Researcher: The target is a SnoaL-like domain-containing protein from Actinomycetes, and the site is awkward. An exposed strand edge offers backbone groups that want hydrogen-bonding partners. Beside it lies a greasy patch of valine, phenylalanine and methionine, with arginine, lysine and glutamate around it. A binder has to satisfy the backbone, cover the grease and match the charges, all at once. The starting point is a 65-residue minibinder.

Target sequence: MPETEQDKLAVVEKLIEAFNKPDFAALEDILAEDIVFSHKNKGMEGSGREQLISNIKMMNDAFPGRTITATKRGAVVGDVVFREAEWGGTAAVDVPGFAKAGEKAHLDTMTIFVIRGGRIHEWSDFG

Starting binder: MEKTYPLVFLLENGEELDPKNPDHMKELDEFVELMKKYAPEFKNIEIDDSVSYEDGKPKVTVKEV

Predicted structure:
Amino acid sequence: MPETEQDKLAVVEKLIEAFNKPDFAALEDILAEDIVFSHKNKGMEGSGREQLISNIKMMNDAFPGRTITATKRGAVVGDVVFREAEWGGTAAVDVPGFAKAGEKAHLDTMTIFVIRGGRIHEWSDFG
Amino acid sequence: MEKTYPLVFLLENGEELDPKNPDHMKELDEFVELMKKYAPEFKNIEIDDSVSYEDGKPKVTVKEV
Repeated sequence: MPETEQDKLAVVEKLIEAFNKPDFAALEDILAEDIVFSHKNKGMEGSGREQLISNIKMMNDAFPGRTITATKRGAVVGDVVFREAEWGGTAAVDVPGFAKAGEKAHLDTMTIFVIRGGRIHEWSDFG
Repeated sequence: MEKTYPLVFLLENGEELDPKNPDHMKELDEFVELMKKYAPEFKNIEIDDSVSYEDGKPKVTVKEV
């Protein structure tokens, strides 16, 4: 049986939970090995689960305790999940062009995920 | 032939879509426009003519135009 829309939403919610905790072992189980990822507003892109987890670890170091909020609005069509939410954190160090050490930072986000076989295959942020 | 796809829409705070609520339908229309903005592969989709019900729950479909 193909994955339902609710199955795909559940994968995304597991990802958000793992991201927020953070739980890097859970992220390895959720992210596809060949995941494609991007921050479209920053013109950044990459691929590979190892690289993405490394990027998340760097973000966690720069913003200890950062979180993505519960879904504001969202949609599922086919394999694609759209998720409107917010990201927040307090910088532990200067992050050029974004935040100074000690400063609270916030993004209103639109995130697009592609889900296949219970894993995230694409993760595109527009924050 | 016209291709249609189910769409699951999530309102804020887990509120269930009520097709008789014009504010819900306005939010759905607006969100579909955001989907087209952020994902150009969806630029040619539209909400199908009517919202249907399956097992008493509203079911939204989109179509390629």

Modeller: Structures and binding effects alike are computed here, and none has been measured. In the starting model, the binder's first strand pairs with the target's edge: Val8, Leu10 and Glu12 make backbone hydrogen bonds with target Val76, Gly74 and Lys72. The binder's first helix and the loop after it cover the greasy patch, with Phe31, Met35 and Phe42 all touching target Phe82. Each variant is compared with the running best, and its substitutions are kept only if it improves on that.

Researcher: Take the first strand and the loop after it. What do L7I and E12W do together?

Modeller: The pair is predicted to diminish binding, so the starting design remains the running best. Leu7 sits against target Val77, and Ile7 reaches Ala75 as well. Trp12 keeps both the backbone hydrogen bond and the side-chain contact with target Lys72. What disappears is Glu12's negative charge beside that lysine, a plausible cost, though the two substitutions aren't separated.

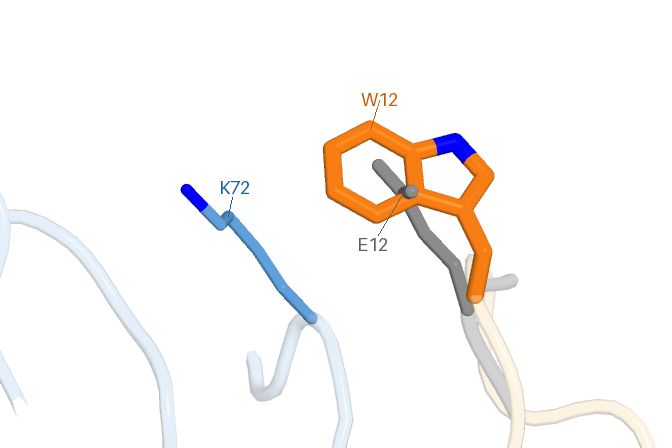
Close-up of E12W beside target Lys72, with the old side chain gray, the new one orange and the target's residues blue. Throughout, dashed lines are the polar contacts of just the one model drawn; the description keeps to bonds found in a majority of the models.

Researcher: The next variant joins P6M and L7F on the first strand with E27Q on the first helix.

Modeller: Predicted affinity falls, and none of the three is kept. Pro6 only grazes target Glu5, Val76, Val77 and Gly78, and Met6 has no lasting contact at all. Phe7 spreads over Ala75 and Val77, where Leu7 meets only Val77. Gln27 rests more firmly on target Arg73 than Glu27 does, but it is neutral, and losing a negative charge near an arginine may hurt.

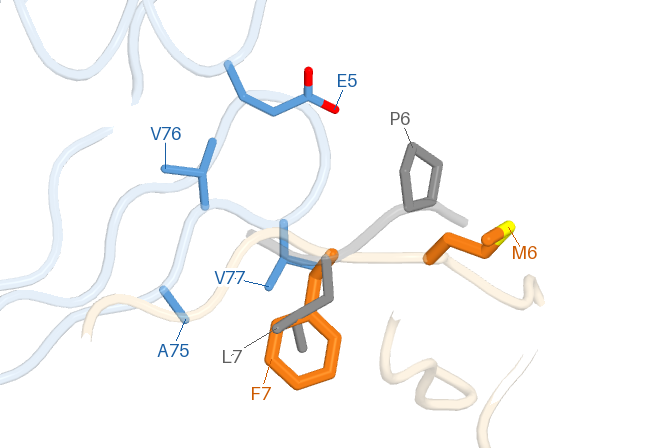
Close-up of L7F and P6M near target Glu5, Ala75, Val76 and Val77.

Researcher: What about two changes in greasy side chains, L10V on the strand and M35I on the helix?

Modeller: This variant is predicted to bind more tightly, and both substitutions carry forward into the running best. The contacts hardly change: Val10 still touches target Leu9 and Gly74 and keeps the backbone hydrogen bond with Gly74, while Ile35 still sits on Phe82. Val and Ile are both branched close to the backbone, so a stiffer, more compact fit is a reasonable inference. Which of them matters more is unknown.

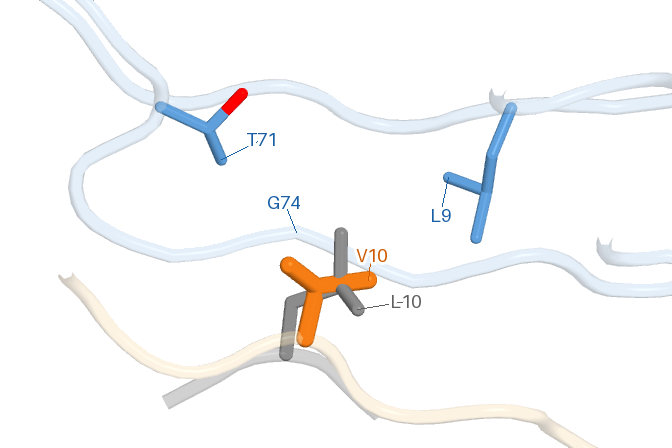
Close-up of L10V near target Leu9, Thr71 and Gly74.

Researcher: On that new background, consider N13V in the loop after the first strand, I35S on the helix and F42W in the loop after the helix.

Modeller: The modelled interaction gets much weaker, so all three are dropped. Ile35 covers target Phe82, whereas Ser35 merely brushes Phe82 and Met110. Phe42 touches Val77, Val80 and Phe82; Trp42 moves to Val80, Ile112 and Val114. Asn13's faint touch on Thr71 vanishes with Val13. Elsewhere, Leu7 loses Ala75 and Val77, and Ala39 loses Phe82. A small polar serine is a poor cover for a phenylalanine, but the bulkier tryptophan could equally be behind the shift.

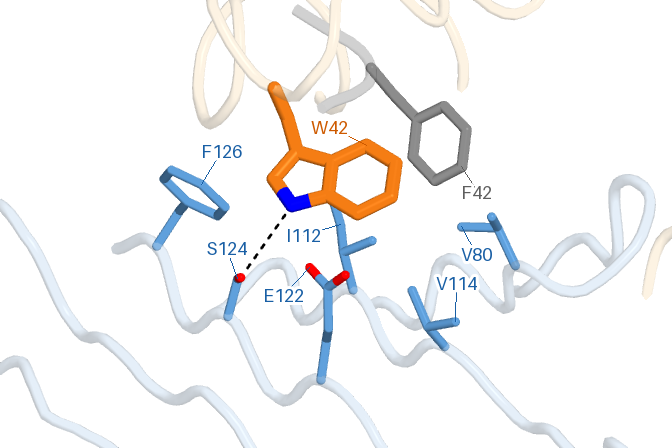
Close-up of F42W, with the old binder laid onto the new pose, near target Val80, Ile112, Val114, Glu122, Ser124 and Phe126.

Researcher: Now Y5H at the start of the first strand, E27L on the helix and F42Y in the loop after it.

Modeller: Together they are predicted to destabilize the complex badly, and the running best is unchanged. His5 still meets target Val77. Glu27 forms a salt bridge with Arg73 in the running best; Leu27 can't, and only its backbone hydrogen-bonds to that arginine. Tyr42 keeps Val80 and Phe82 but trades Val77 for Ile112. Leu7 also comes away from Ala75 and Val77. The lost charge pairing is a likely contributor, though not an isolated one.

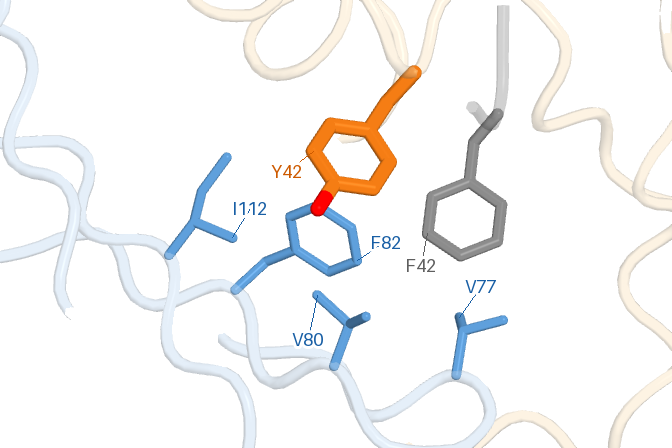
Close-up of F42Y near target Val77, Val80, Phe82 and Ile112.

Researcher: Next, P6D on the first strand, F31M on the helix and K57I on the fourth strand.

Modeller: Predicted affinity rises, and all three join the running best. The contacts don't explain it well. Asp6 sits near target Glu5, a like charge that looks unfavorable on paper. Met31 keeps Arg73, Gly74 and Ala75 but gives up Phe31's contacts with Phe82 and Met110. Ile57 rests on Gln6 just as Lys57 does, and Glu27 now lies against Arg73. The gain belongs to the set, since nothing separates its members.

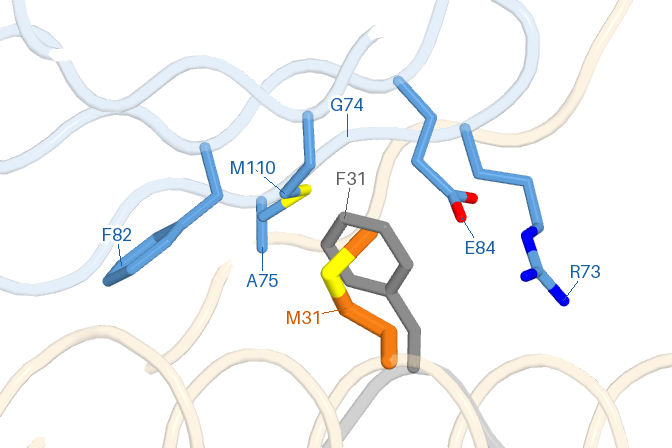
Close-up of F31M near target Arg73, Gly74, Ala75, Phe82, Glu84 and Met110.

Researcher: With those in place, how do F9W on the strand, and E27M and I35F on the helix, compare?

Modeller: Far worse: the variant is predicted to bind much more weakly, and the model no longer settles on a trustworthy placement. There are therefore no new contacts to interpret. In the running best, Phe9 and Glu27 both lie against target Arg73, and Ile35 covers Phe82. Two of the changes add bulk and the third removes a negative charge near an arginine. Any of these might upset the docking.

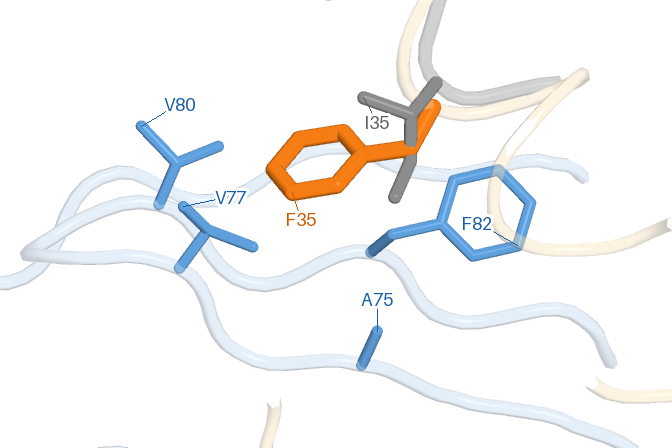
Close-up of I35F near target Ala75, Val77, Val80 and Phe82.

Researcher: Then D6E on the strand, L34N on the helix and A39L in the loop that follows.

Modeller: This set is predicted to diminish binding, and it isn't adopted. Glu6 keeps the like charge near target Glu5. Leu34 touches Glu84 and Met110; Asn34 hydrogen-bonds to Glu84 and still meets Met110. Leu39 extends from Phe82 to Val80 and Ile112, but Phe42 then loses Val80 and Phe82. One inference is that the larger residue 39 crowds out its aromatic neighbor, so the added contact isn't a net gain.

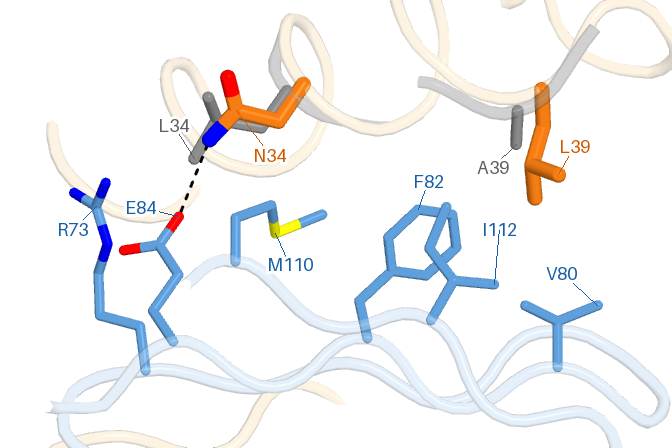
Close-up of L34N and A39L near target Arg73, Val80, Phe82, Glu84, Met110 and Ile112.

Researcher: What if the strand takes V8W, while the helix takes L34I and the loop A39V?

Modeller: The modelled interaction gets far weaker, leaving the running best as it was. Trp8 keeps the backbone hydrogen bond with target Val76 and adds Gln6 to Val8's contact with Glu5. Ile34 turns to Phe82, abandoning Glu84 and Met110. Val39 stays on Phe82, yet Phe42 loses it. The bulk of Trp8 may strain the strand, but the helix and loop changes could matter as much.

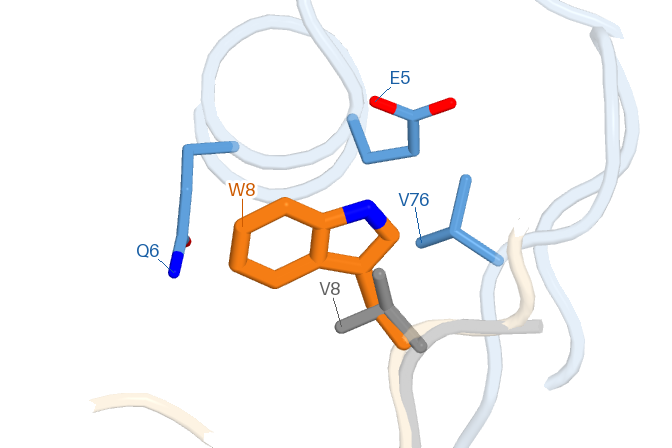
Close-up of V8W near target Glu5, Gln6 and Val76.

Researcher: A milder change at the same strand position is V8L. Here it comes with L34K on the helix.

Modeller: Predicted affinity hardly moves, so the pair isn't carried forward. Leu8 retains the backbone hydrogen bond with target Val76 and touches Glu5, Gln6 and Val76, more than Val8 covers. Lys34 gives up Met110 and forms a salt bridge with Glu84, but it also lies near the like-charged Arg73. Phe9 loses its contact with Arg73. The gains and losses plausibly cancel.

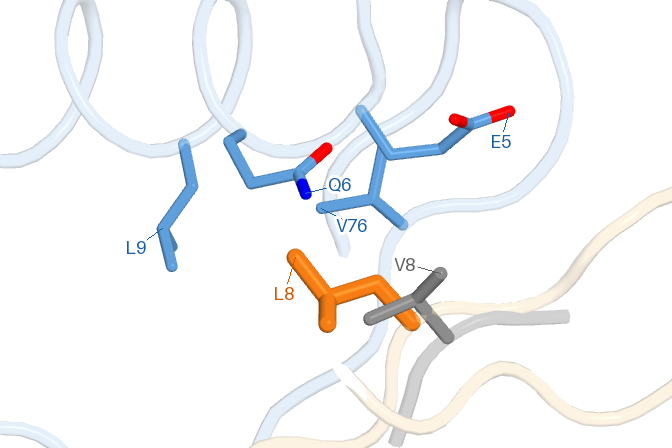
Close-up of V8L near target Glu5, Gln6, Leu9 and Val76.

Researcher: And V8P with V10L, both on the pairing strand?

Modeller: They are predicted to destabilize the complex severely, with no dependable placement left to read. In the running best, Val8 and Val10 hydrogen-bond through their backbones with target Val76 and Gly74. Proline has no backbone N–H to offer and fits poorly in a paired strand, so V8P is the likelier culprit. That is an inference, because V10L isn't tested apart from it.

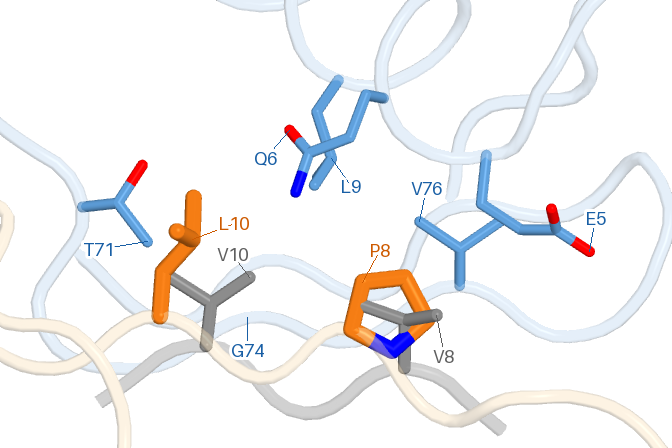
Close-up of V8P and V10L near target Glu5, Gln6, Leu9, Thr71, Gly74 and Val76.

Researcher: Moving to the loop after that strand, what do L11G and G14N do?

Modeller: There is next to no change in predicted binding, and the running best stays. Leu11 makes only slight contact with target Lys72; Gly11 is just as marginal, near Thr71 and Lys72. Gly14 touches nothing, and Asn14 lightly meets Glu13 and Thr71. Glu12's side chain loses Lys72. With so little contact at positions 11 and 14 to begin with, a small effect is unsurprising.

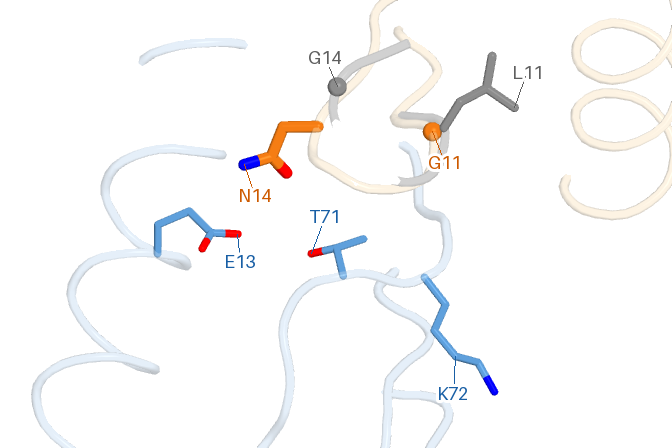
Close-up of L11G and G14N near target Glu13, Thr71 and Lys72.

Researcher: Another combination: D6E and L7K on the strand with I35L on the helix.

Modeller: Predicted affinity drops sharply, and the variant has no reliable modelled pose. Before the change, Leu7 covers target Ala75 and Val77, Ile35 covers Phe82, and Asp6 lies near Glu5. Placing a charged lysine where leucine meets two nonpolar residues is the most obvious problem. Still, the other two substitutions can't be cleared.

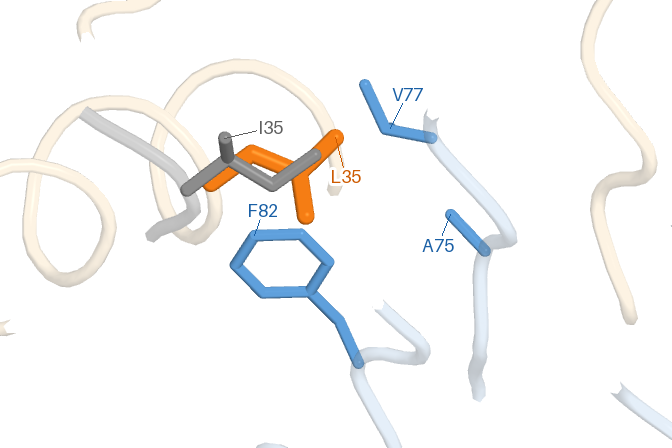
Close-up of I35L near target Ala75, Val77 and Phe82.

Researcher: Consider D6I on the strand, L11M in the loop and Y38F near the end of the helix.

Modeller: The three together are predicted to bind more weakly, so they are set aside. Ile6 removes the like charge near target Glu5 and lightly touches Glu5, Val76, Val77 and Gly78. Met11 is as peripheral as Leu11. Phe38 keeps Tyr38's contacts with Met110 and Phe126, while Glu27 loses Arg73. The listed contacts don't settle the cause; the missing tyrosine hydroxyl is one candidate.

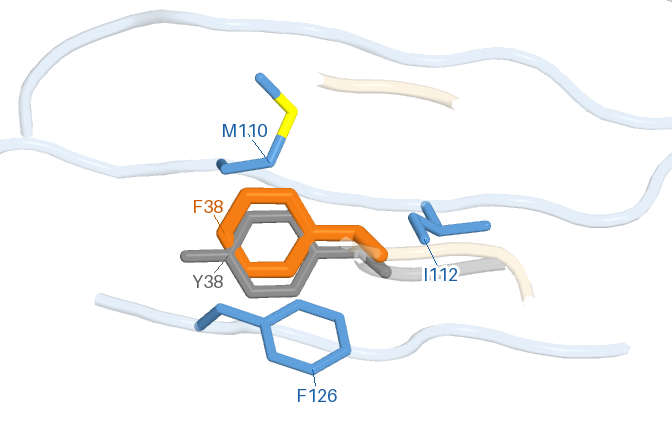
Close-up of Y38F near target Met110, Ile112 and Phe126.

Researcher: Do tyrosines suit the strand? The variant is L7Y with F9Y.

Modeller: The pair is predicted to diminish binding greatly, and neither is kept. Yet Tyr7 still touches target Ala75 and Val77, and Tyr9 still lies against Arg73. Met31 even gains Met110, although Glu27 loses Arg73. Contacts alone don't account for so large a drop. The added bulk at position 7 and the new polar hydroxyls are possible reasons.

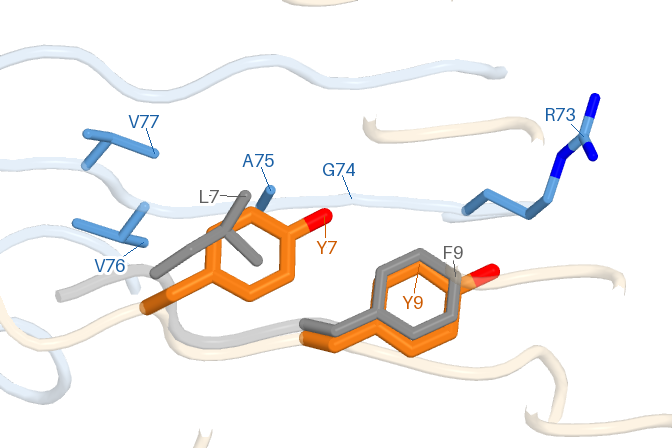
Close-up of L7Y and F9Y near target Arg73, Gly74, Ala75, Val76 and Val77.

Researcher: Y38F returns, this time with F42L in the loop after the helix.

Modeller: Again the modelled interaction gets weaker, and the running best holds. Phe38 touches the same target residues as Tyr38, Met110 and Phe126. Leu42 keeps Val77 and Phe82 but loses Val80. A smaller, non-aromatic side chain covering less of the greasy patch fits the decline, while the absent hydroxyl at 38 remains a second possibility.

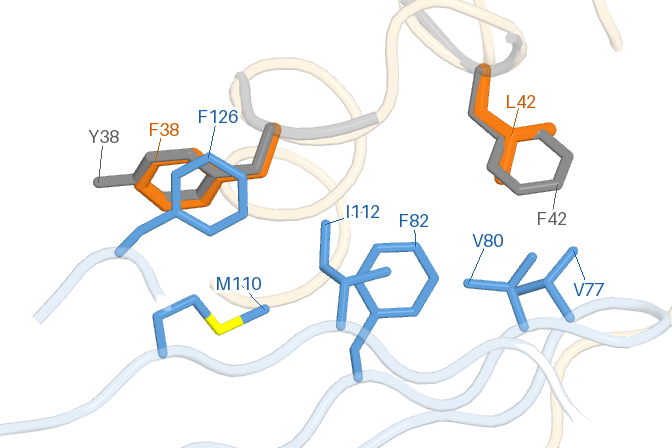
Close-up of Y38F and F42L near target Val77, Val80, Phe82, Met110, Ile112 and Phe126.

Researcher: How about V10K on the strand with F42I in the loop?

Modeller: Binding is predicted to be far weaker, so both are rejected. Lys10 preserves the backbone hydrogen bond with target Gly74 but loses Leu9. Ile42 holds Phe82 and picks up Ile112, losing Val77 and Val80. Ala39 also leaves Phe82, and the salt bridge from binder Lys59 to target Glu5 breaks. A charged side chain in place of a nonpolar one beside Leu9 is a plausible reason, compounded by the smaller residue 42.

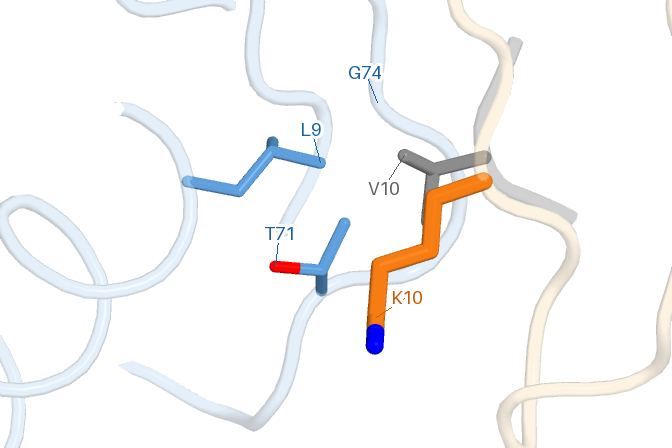
Close-up of V10K near target Leu9, Thr71 and Gly74.

Researcher: V8L comes up again, now with Y5S on the same strand and F42Y in the loop.

Modeller: Predicted affinity falls, and nothing is carried forward. Leu8 behaves as before, keeping the backbone bond with target Val76 and touching Glu5, Gln6 and Val76. Ser5 only skims Val77, which Tyr5 covers properly. Tyr42's side chain hydrogen-bonds to the backbone of Val77 and touches Val77 and Val80, but loses Phe82. Less nonpolar cover at positions 5 and 42 is a likely reason.

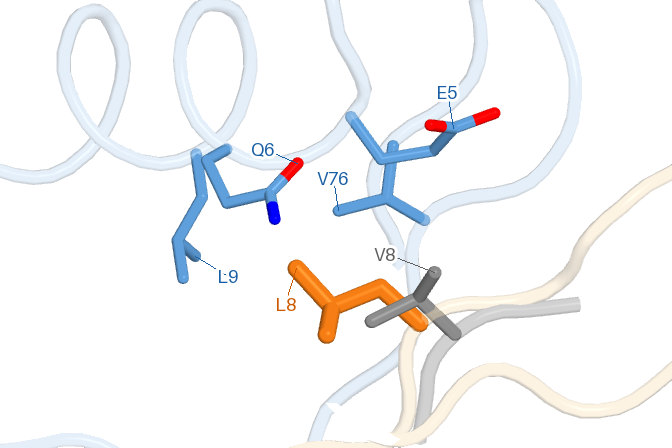
Close-up of V8L near target Glu5, Gln6, Leu9 and Val76.

Researcher: Then D29A and Y38L, both on the helix.

Modeller: The complex is predicted to be strongly destabilized, and the running best is unaltered. Residue 29 has no steady target contact in either form. Leu38 still meets target Met110 and Phe126, but it lacks tyrosine's aromatic ring and hydroxyl, which may matter here. The Lys59 salt bridge with Glu5 is also lost. D29A could act within the binder itself, which these contacts wouldn't show.

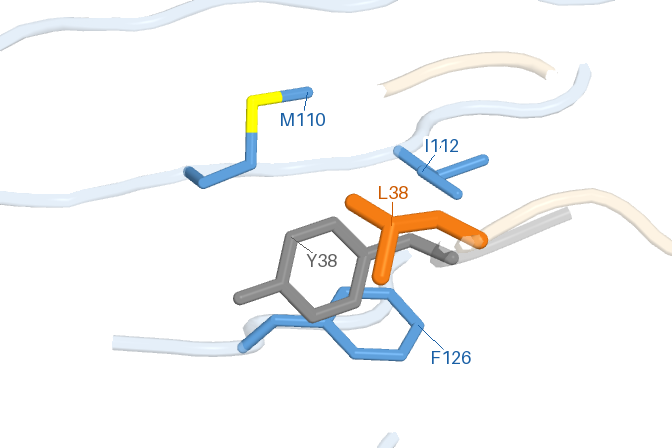
Close-up of Y38L near target Met110, Ile112 and Phe126.

Researcher: Which design stands at the end?

Modeller: The one carrying L10V, M35I, P6D, F31M and K57I. Its predicted binding is far stronger than the starting design's, and its modelled interface is confident.

Final binder: MEKTYDLVFVLENGEELDPKNPDHMKELDEMVELIKKYAPEFKNIEIDDSVSYEDGIPKVTVKEV

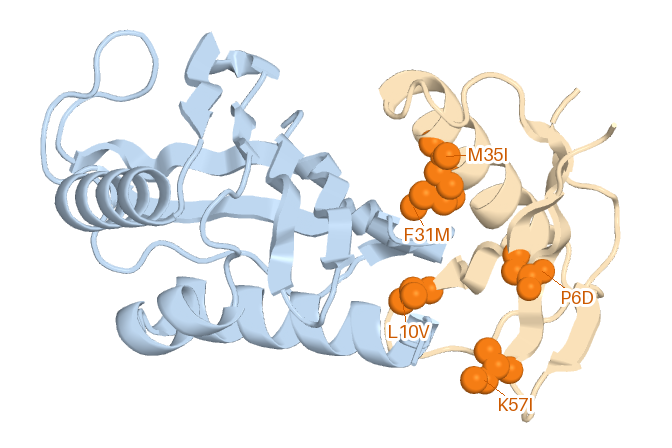
The whole final complex, with the target pale blue, the binder pale orange and the side chains that differ from the start shown as orange spheres.

Researcher: So what does this target want from a binder?

Modeller: First, the predictions favor a strand that pairs cleanly with the target's edge. Positions 8, 10 and 12 supply the backbone hydrogen bonds. Valine serves well at 8 and 10; leucine at 8 looks tolerable, while proline, tryptophan at 8 and lysine at 10 all appear in much weaker variants. Leucine is favored at 7, where isoleucine, phenylalanine, tyrosine and lysine each accompany a decline. Phenylalanine at 9 also fares better than the larger or more polar aromatics tried.

Second, they favor snug nonpolar cover over the greasy patch: isoleucine at 35, small alanine at 39 and phenylalanine at 42. Every replacement tried at 42, whether bulkier, smaller or more polar, comes with a loss, though always alongside other changes. Tyrosine at 38 is worth keeping, even though the contacts don't fully show why.

Third, match the charges. Glutamate at 27 and 30 suits target Arg73, glutamate at 12 suits Lys72, and lysine at 59 suits Glu5. Aspartate at 6 is a caution against reading charge too simply: it sits near Glu5, yet belongs to an improved set with Met31 and Ile57.

Avoid proline in the pairing strand, charge against the nonpolar residues, and extra bulk where the fit is already close. More contact doesn't guarantee stronger predicted binding. Because the substitutions come in groups, most of these lessons are leanings rather than proofs.